# Substitutions in a minibinder against ribonuclease VapC

The target is the bacterial ribonuclease VapC.

Target sequence: MILVDTSVWIDHLRDGDPALASLLETGRVLAHPFVTGEIALGSLRERSTVLDALRNLPQTTVASDDEVMMFIERERLFSSGIGYVDAHLLAAARLTPGALIWTRDRRLRDVSRRLEVFADLA

Starting binder sequence: SKMRRLRKKIKEAKEILREAIESGMSPEDLIALYKEMLKELRKEYRGILEELGEESGSLTEEEREKLAGIRQEFAELAAMLLQVLAQNN

Folding the sequences together gives this model.
Amino acid sequence: MILVDTSVWIDHLRDGDPALASLLETGRVLAHPFVTGEIALGSLRERSTVLDALRNLPQTTVASDDEVMMFIERERLFSSGIGYVDAHLLAAARLTPGALIWTRDRRLRDVSRRLEVFADLA
Amino acid sequence: SKMRRLRKKIKEAKEILREAIESGMSPEDLIALYKEMLKELRKEYRGILEELGEESGSLTEEEREKLAGIRQEFAELAAMLLQVLAQNN
């Protein structure tokens, strides 16, 4: 299962992405509620429909605040240039066996590779 | 049963949406079609959940499996819409 980062969703919703379309078709996409929240803060056409469809996708396990705070310290995620939602996505991948993160943000990519939760997708 | 009928209706909605995509229906019209179908499907799903809640405080294993199947069909319908929502100029 692939946890899709906000940057990839936004690119897909704007221009289309054949790889994401294929993952959606084959049922391999996991959504994260905070990624959906970041998308909701952006400019969307057909806003309610898109957000509702994202919430209908299979949802990943969401780490608690305490779990993420401990995870940040244990894995030394501070000063890496990633945001709090990125940390949540990394934690969700570690809590979900077989889940990998697909991102186009270089900083999140580097951290996800170090943590062995990176999806090697174009 | 009501659950089996709903699951069949969601599968039929997926076929309708698939055919609309293949025929080149515009993204705007695809969204409208999806919204209309989803409204009716969700109404039925809410009705089923209400009946299950009134009959028992806990779900049987069979009921959990049937509801999971329905949720999977809804997820596949949503994925079909999301896969084609790319905006033209």
């Amino acid at each position: 299962m692939i946890l899709v980062d906000t940057s990839v969703w936004i690119d897909h919703l704007r221009d289309g992405d054949p790889a994401l379309a294929s993952l959606l078709e084959t049922g391999r996409v996991l959504a994260h509620p905070f990624v959906t929240g970041e998308i909701a803060l952006g400019s969307l056409r057909e806003r309610s429909t898109v957000l509702d469809a994202l919430r209908n996708l299979p949802q990943t396990t969401v780490a608690s605040d305490d779990e993420v705070m401990m995870f940040i310290e244990r894995e030394r995620l501070f000063s890496s240039g990633i945001g709090y939602v990125d940390a949540h996505l990394l934690a969700a991948a570690r809590l979900t066996p077989g889940a990998l993160i697909w991102t186009r943000d270089r900083r999140l990519r580097d951290v996800s590779r170090r943590l062995e939760v990176f999806a090697d997708l174009a | 049963s009501k659950m089996r009928r709903l699951r069949k209706k969601i599968k039929e909605a997926k076929e309708i949406l698939r055919e609309a995509i293949e025929s080149g229906m515009s993204p705007e019209d695809l969204i409208a079609l999806y919204k209309e179908m989803l409204k009716e499907l969700r109404k039925e799903y809410r009705g089923i959940l209400e009946e299950l809640g009134e009959e028992s405080g806990s779900l049987t294993e069979e009921e959990r499996e049937k509801l999971a199947g329905i949720r999977q069909e809804f997820a596949e319908l949503a994925a079909m819409l999301l896969q084609v929502l790319a905006q033209n100029n």

All structures and binding outcomes described here come from calculation, and none has been measured.

## Round 1: Leu82 to Tyr

Changing binder Leu82 to Tyr is predicted to impair binding severely relative to the starting design, our initial reference. From helix 3, the leucine nestles against target Trp9, Ala53, Leu54 and Leu57, while its backbone hydrogen-bonds to target His12. The variant cannot be placed reliably, perhaps because this hydrophobic patch has no room for a large ring with a polar tip.

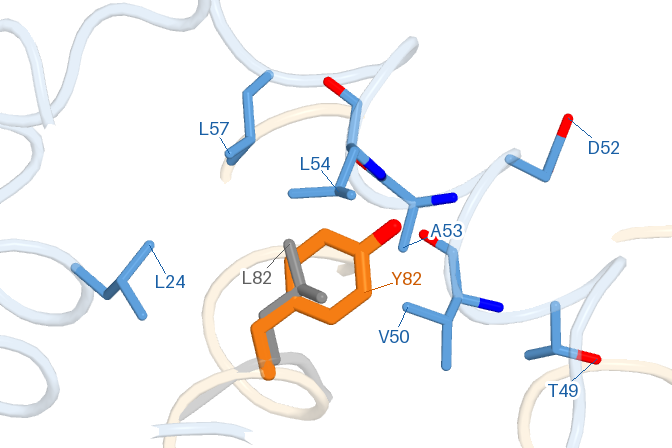
Binder Leu82 (gray) to Tyr (orange), overlaid on the earlier pose, with target residues including Ala53, Leu54 and Leu57 in blue. Only one of the repeated predictions is pictured each time, with dashes for its possible hydrogen bonds; the text goes by what most predictions agree on, which may be fewer bonds.

## Round 2: Tyr34 to Gln and Ala75 to Ile

Together, Tyr34 to Gln and Ala75 to Ile are strongly disfavored by the calculation. In the reference, Tyr34 on helix 2 rests against target Thr49, and Ala75 on helix 3 against target Pro58. No dependable complex emerges for the variant. Lost aromatic packing, crowding by the branched isoleucine, or both could be responsible.

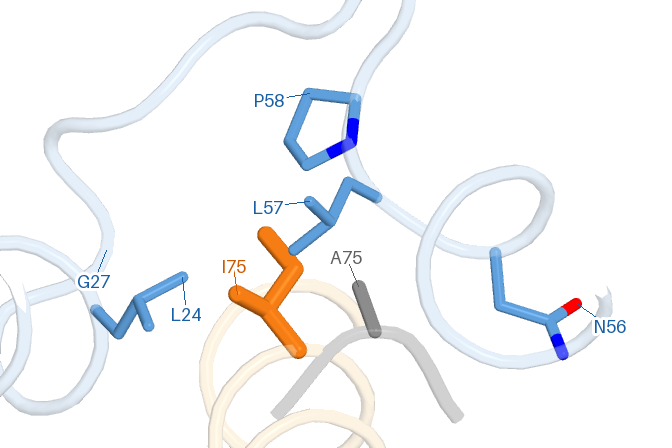
Binder Ala75 to Ile near target Leu57 and Pro58.

## Round 3: Ala75 to Leu and Leu82 to Pro

With Ala75 to Leu and Leu82 to Pro, predicted affinity falls sharply, and the binder's placement becomes uncertain. Proline tends to break helices and cannot match leucine's reach toward target Trp9 and Leu54, while Leu75 may crowd target Pro58. The two effects cannot be separated.

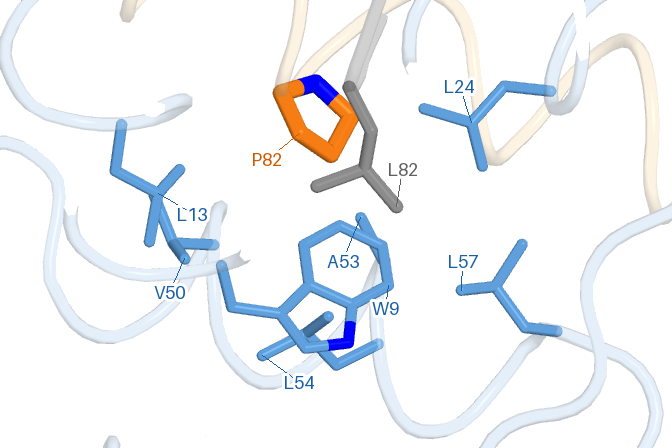
Binder Leu82 to Pro near target Trp9, Ala53, Leu54 and Leu57.

## Round 4: Asn88 to Leu

Asn88 to Leu, at the end of helix 3, leaves predicted affinity about level and is not kept. The asparagine has no steady partner, whereas the leucine hydrogen-bonds to target Arg45. That bond uses the binder's backbone, so it says little about side-chain preference.

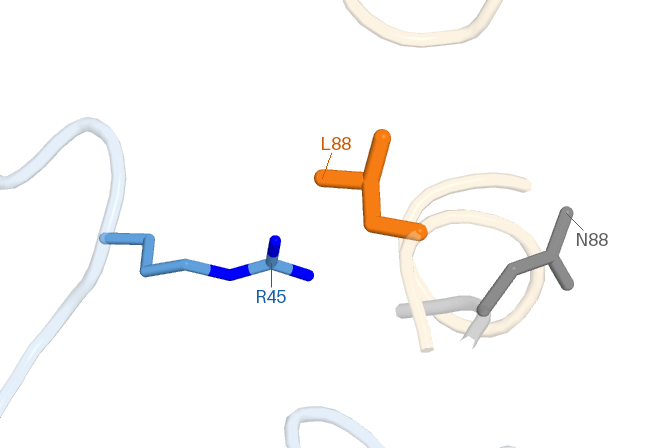
Binder Asn88 to Leu beside target Arg45, with the old binder overlaid on the new pose.

## Round 5: Arg4 to Leu and Gln87 to Met

Pairing Arg4 to Leu with Gln87 to Met makes little difference to the calculation, so the reference stands. Position 4, on helix 1, has no lasting target contact in either form. On helix 3, Gln87 shares a backbone-to-backbone hydrogen bond with target Arg14 and leans on target Arg45, whereas methionine only grazes target Leu13 and Arg45. The contacts do not explain why this loss is tolerated.

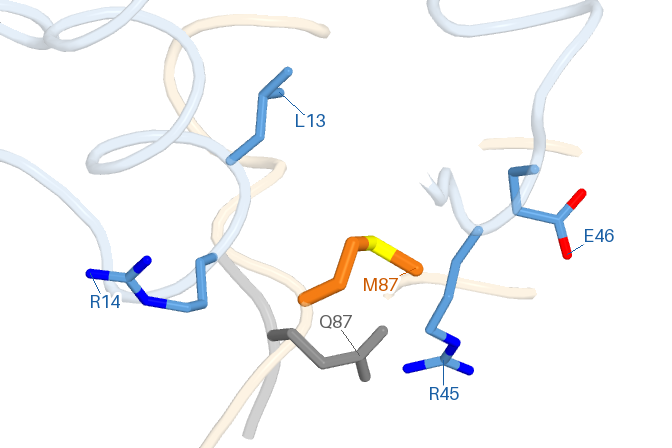
Binder Gln87 to Met near target Leu13, Arg14 and Arg45.

## Round 6: Leu81 to Gln

When Leu81 changes to Gln on helix 3, the modelled interface deteriorates. Leucine just brushes target Thr49, while glutamine presses against it. Binder Leu85 gains packing with target Glu46, Thr49 and Val50, but binder Ile31 and Lys35 lose theirs with Thr49. The polar newcomer may unsettle helix 2 at this spot, and it is dropped.

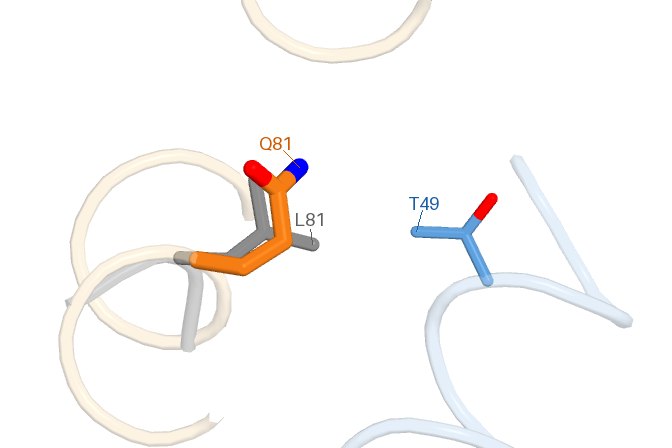
Binder Leu81 to Gln beside target Thr49.

## Round 7: Gln87 to Tyr

Gln87 to Tyr is predicted to improve binding. The backbone-to-backbone hydrogen bond shifts from target Arg14 to Leu13, and packing extends from target Arg45 to include Leu13 and Arg14. A broad ring plausibly suits leucine and the long arginine side chains better than flexible glutamine or methionine does.

Elsewhere, binder Glu28 gains a salt bridge to target Arg45, binder Ala86 meets target Asp15, and binder Asn88 hydrogen-bonds to the backbone of target Arg14. This variant becomes the reference.

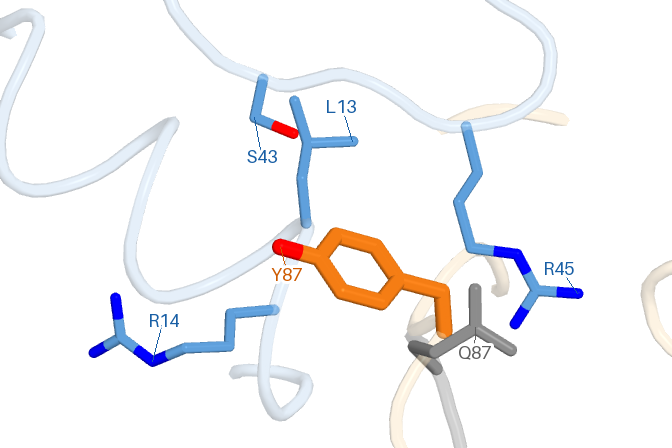
Binder Gln87 to Tyr among target Leu13, Arg14, Ser43 and Arg45.

## Round 8: Ala78 to Ile

The Ala78 to Ile variant is expected to be a much weaker binder and is set aside. This helix 3 alanine sits against target Ala53, and with isoleucine no convincing bound arrangement appears. Touching alanines imply closely spaced helices, which a branched side chain would probably push apart.

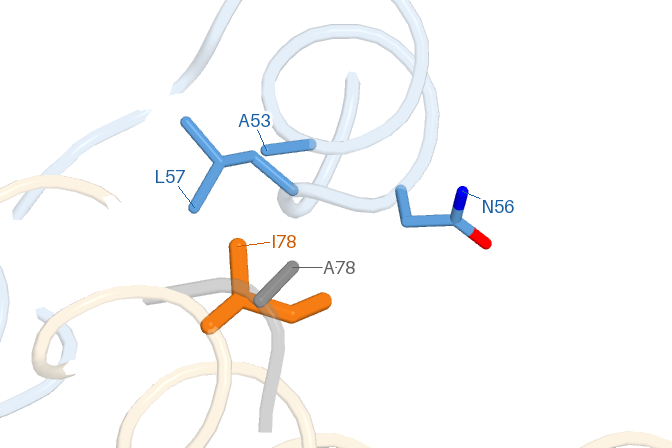
Binder Ala78 to Ile near target Ala53, Asn56 and Leu57.

## Round 9: Gln83 to Asn

With Gln83 to Asn on helix 3, predicted affinity rises. Glutamine lies against target Ala21, Leu24 and Glu25. Asparagine retains the Ala21 and Leu24 contacts and adds hydrogen bonds to target His12 and the Ala21 backbone, suggesting that the shorter side chain positions its amide better.

Binder Leu81 now meets target Thr49, and binder Leu85 meets target Glu46 and Val50. The binder loses its Glu28 salt bridge, its Ile31 contact with target Thr49 and its Ala86 contact with target Asp15. Asn83 joins Tyr87 in the reference.

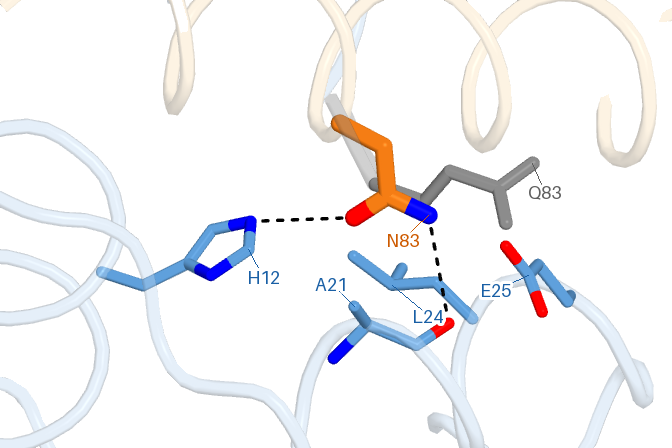
Binder Gln83 to Asn among target His12, Ala21, Leu24 and Glu25.

## Round 10: Ala79 to Tyr

Ala79 to Tyr, also on helix 3, is disfavored by the calculation and is not retained. Alanine touches target Leu24. Tyrosine additionally reaches target Gly27, Val29, Leu57 and Pro58 and hydrogen-bonds to the Val29 backbone. These richer contacts do not account for the decline, though accommodating the ring may introduce strain.

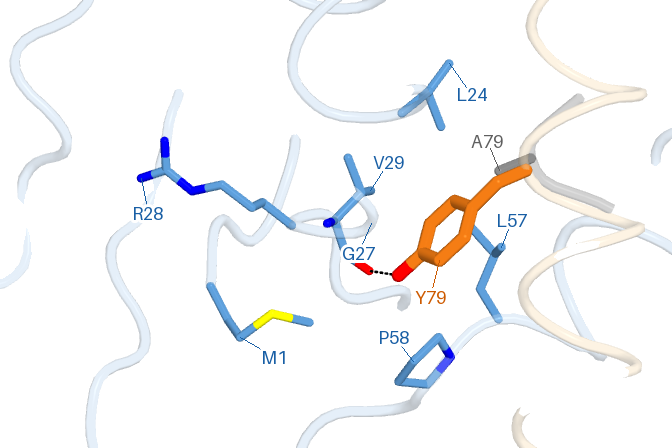
Binder Ala79 to Tyr near target Leu24, Gly27, Val29, Leu57 and Pro58.

## Round 11: Leu81 to Ala and Asn88 to Leu

With Leu81 to Ala and Asn88 to Leu, the modelled interface improves. Position 81 gives up its contact with target Thr49, which binder Leu85 now touches. Position 88 keeps the backbone hydrogen bond to target Arg45 seen in the current reference, and leucine adds packing against target Arg45 and Glu46.

Leu88 alone is neutral in round 4, but on a different background, so the gain could reflect Ala81, the new surroundings of Leu88, or both. Both substitutions enter the reference.

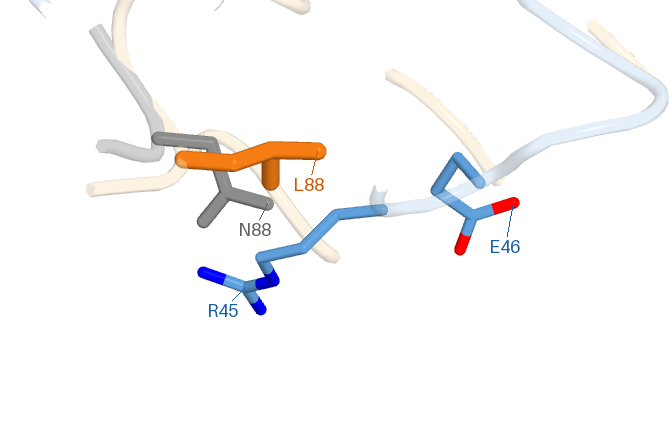
Binder Asn88 to Leu beside target Arg45 and Glu46.

## Round 12: Ala75 to Val and Asn83 to Met

Combining Ala75 to Val with Asn83 to Met is predicted to impair binding greatly. Ala75 touches target Leu57 and Pro58, but valine retains only Pro58. Methionine lies against target Ala21, Leu24 and Glu25 without asparagine's hydrogen bonds, and binder Asn89 gains packing with target Arg14. Either the missing bonds or the bulk at position 75 could be costly, and neither substitution is kept.

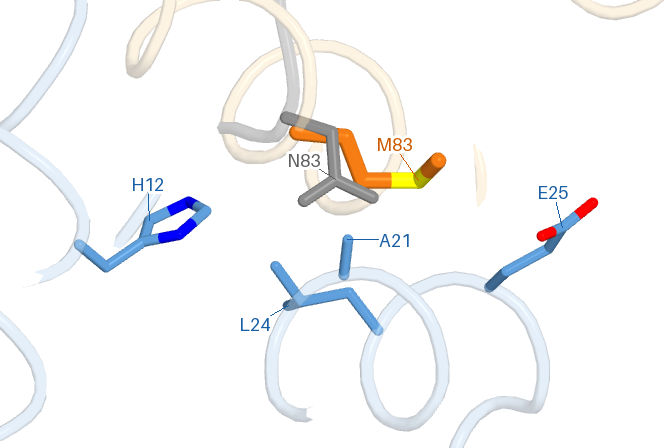
Binder Asn83 to Met among target His12, Ala21, Leu24 and Glu25.

## Round 13: Leu38 to Met

Leu38 to Met on helix 2 is essentially neutral in the calculation, leaving the reference in place. Leucine skims target Asp52 and methionine skims target Asn56, so neither seems to contribute much.

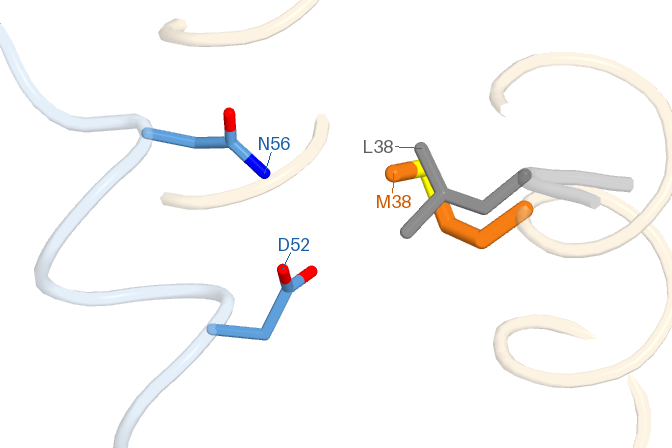
Binder Leu38 to Met near target Asp52 and Asn56.

## Round 14: Arg42 to Glu

After Arg42 to Glu on helix 2, predicted affinity hardly moves, and the reference holds. Arginine forms a salt bridge with target Asp52 and a hydrogen bond with target Asn56. Glutamate makes only glancing contact with Asn56, which binder Ala78 now touches. Perhaps the arginine's interactions offer little net benefit, as is common where water competes for charged groups.

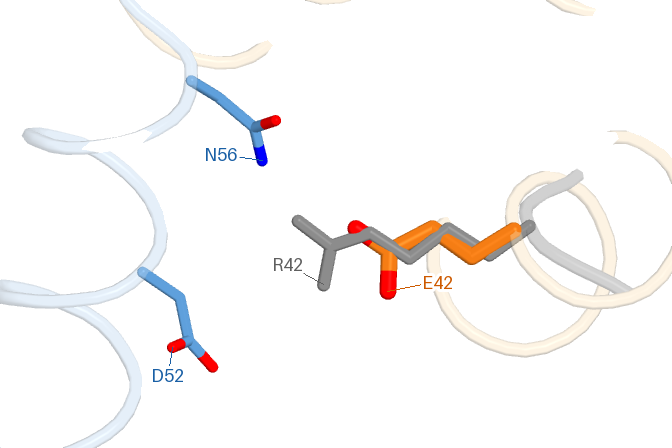
Binder Arg42 to Glu near target Asp52 and Asn56.

## Round 15: Ala32 to Lys

The Ala32 to Lys variant is expected to bind about as well as the reference and does not replace it. Neither residue at this helix 2 position engages the target consistently.

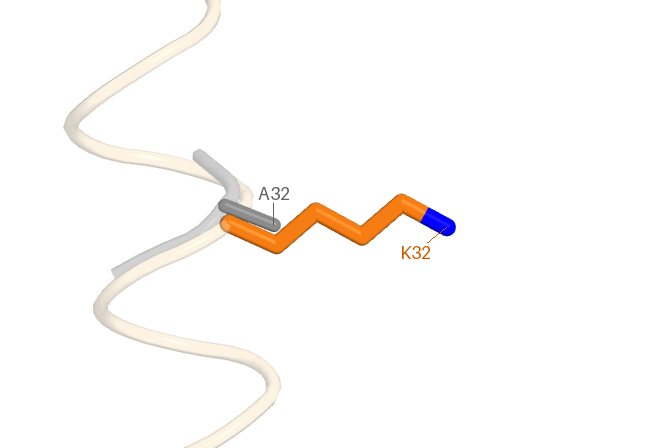
Binder Ala32 to Lys, with no target residue near enough to show.

## Round 16: Asn89 to Asp

Asn89 to Asp, in the binder's terminal loop, has no appreciable effect on predicted binding and is not adopted. A hydrogen bond to the backbone of target Leu13 gives way to one from the binder's backbone to target Arg45, apparently an even trade.

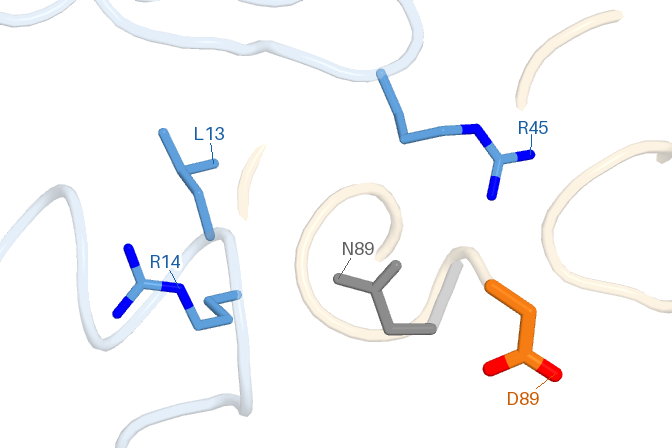
Binder Asn89 to Asp near target Leu13, Arg14 and Arg45.

## The resulting design

The best design is the round 11 variant, carrying Leu81 to Ala, Gln83 to Asn, Gln87 to Tyr and Asn88 to Leu. Its interface is modelled with confidence, and it is expected to be a much stronger binder than the start.

Final binder sequence: SKMRRLRKKIKEAKEILREAIESGMSPEDLIALYKEMLKELRKEYRGILEELGEESGSLTEEEREKLAGIRQEFAELAAMALNVLAYLN

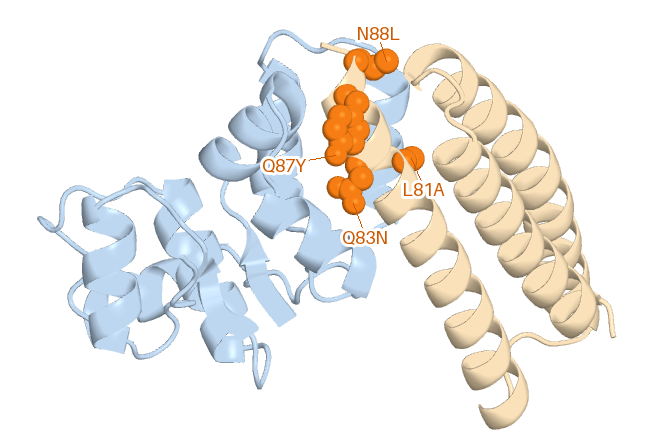
The whole final complex, with the target pale blue, the binder pale orange and side chains that differ from the start as orange spheres.

## What VapC wants from a binder

The predictions favor an interface carried by helix 3. At its center, binder Leu82 supplies an aliphatic side chain to target Trp9, Leu24, Ala53, Leu54 and Leu57, while binder Leu85 covers target Glu46, Thr49 and Val50. Binder position 83 does best with a short amide that hydrogen-bonds to target His12 and Ala21, and position 87 with an aromatic ring. A small residue at 81 and leucine at 88 are favored as a pair. Binder positions 32, 38, 42 and 89 tolerate the substitutions tried.

The predictions also favor keeping binder Ala78 and Ala79 small. The same probably holds for Ala75, although it is never changed alone. They argue against tyrosine or, probably, proline at 82, against glutamine at 81, and against adding bulk simply to gain contacts.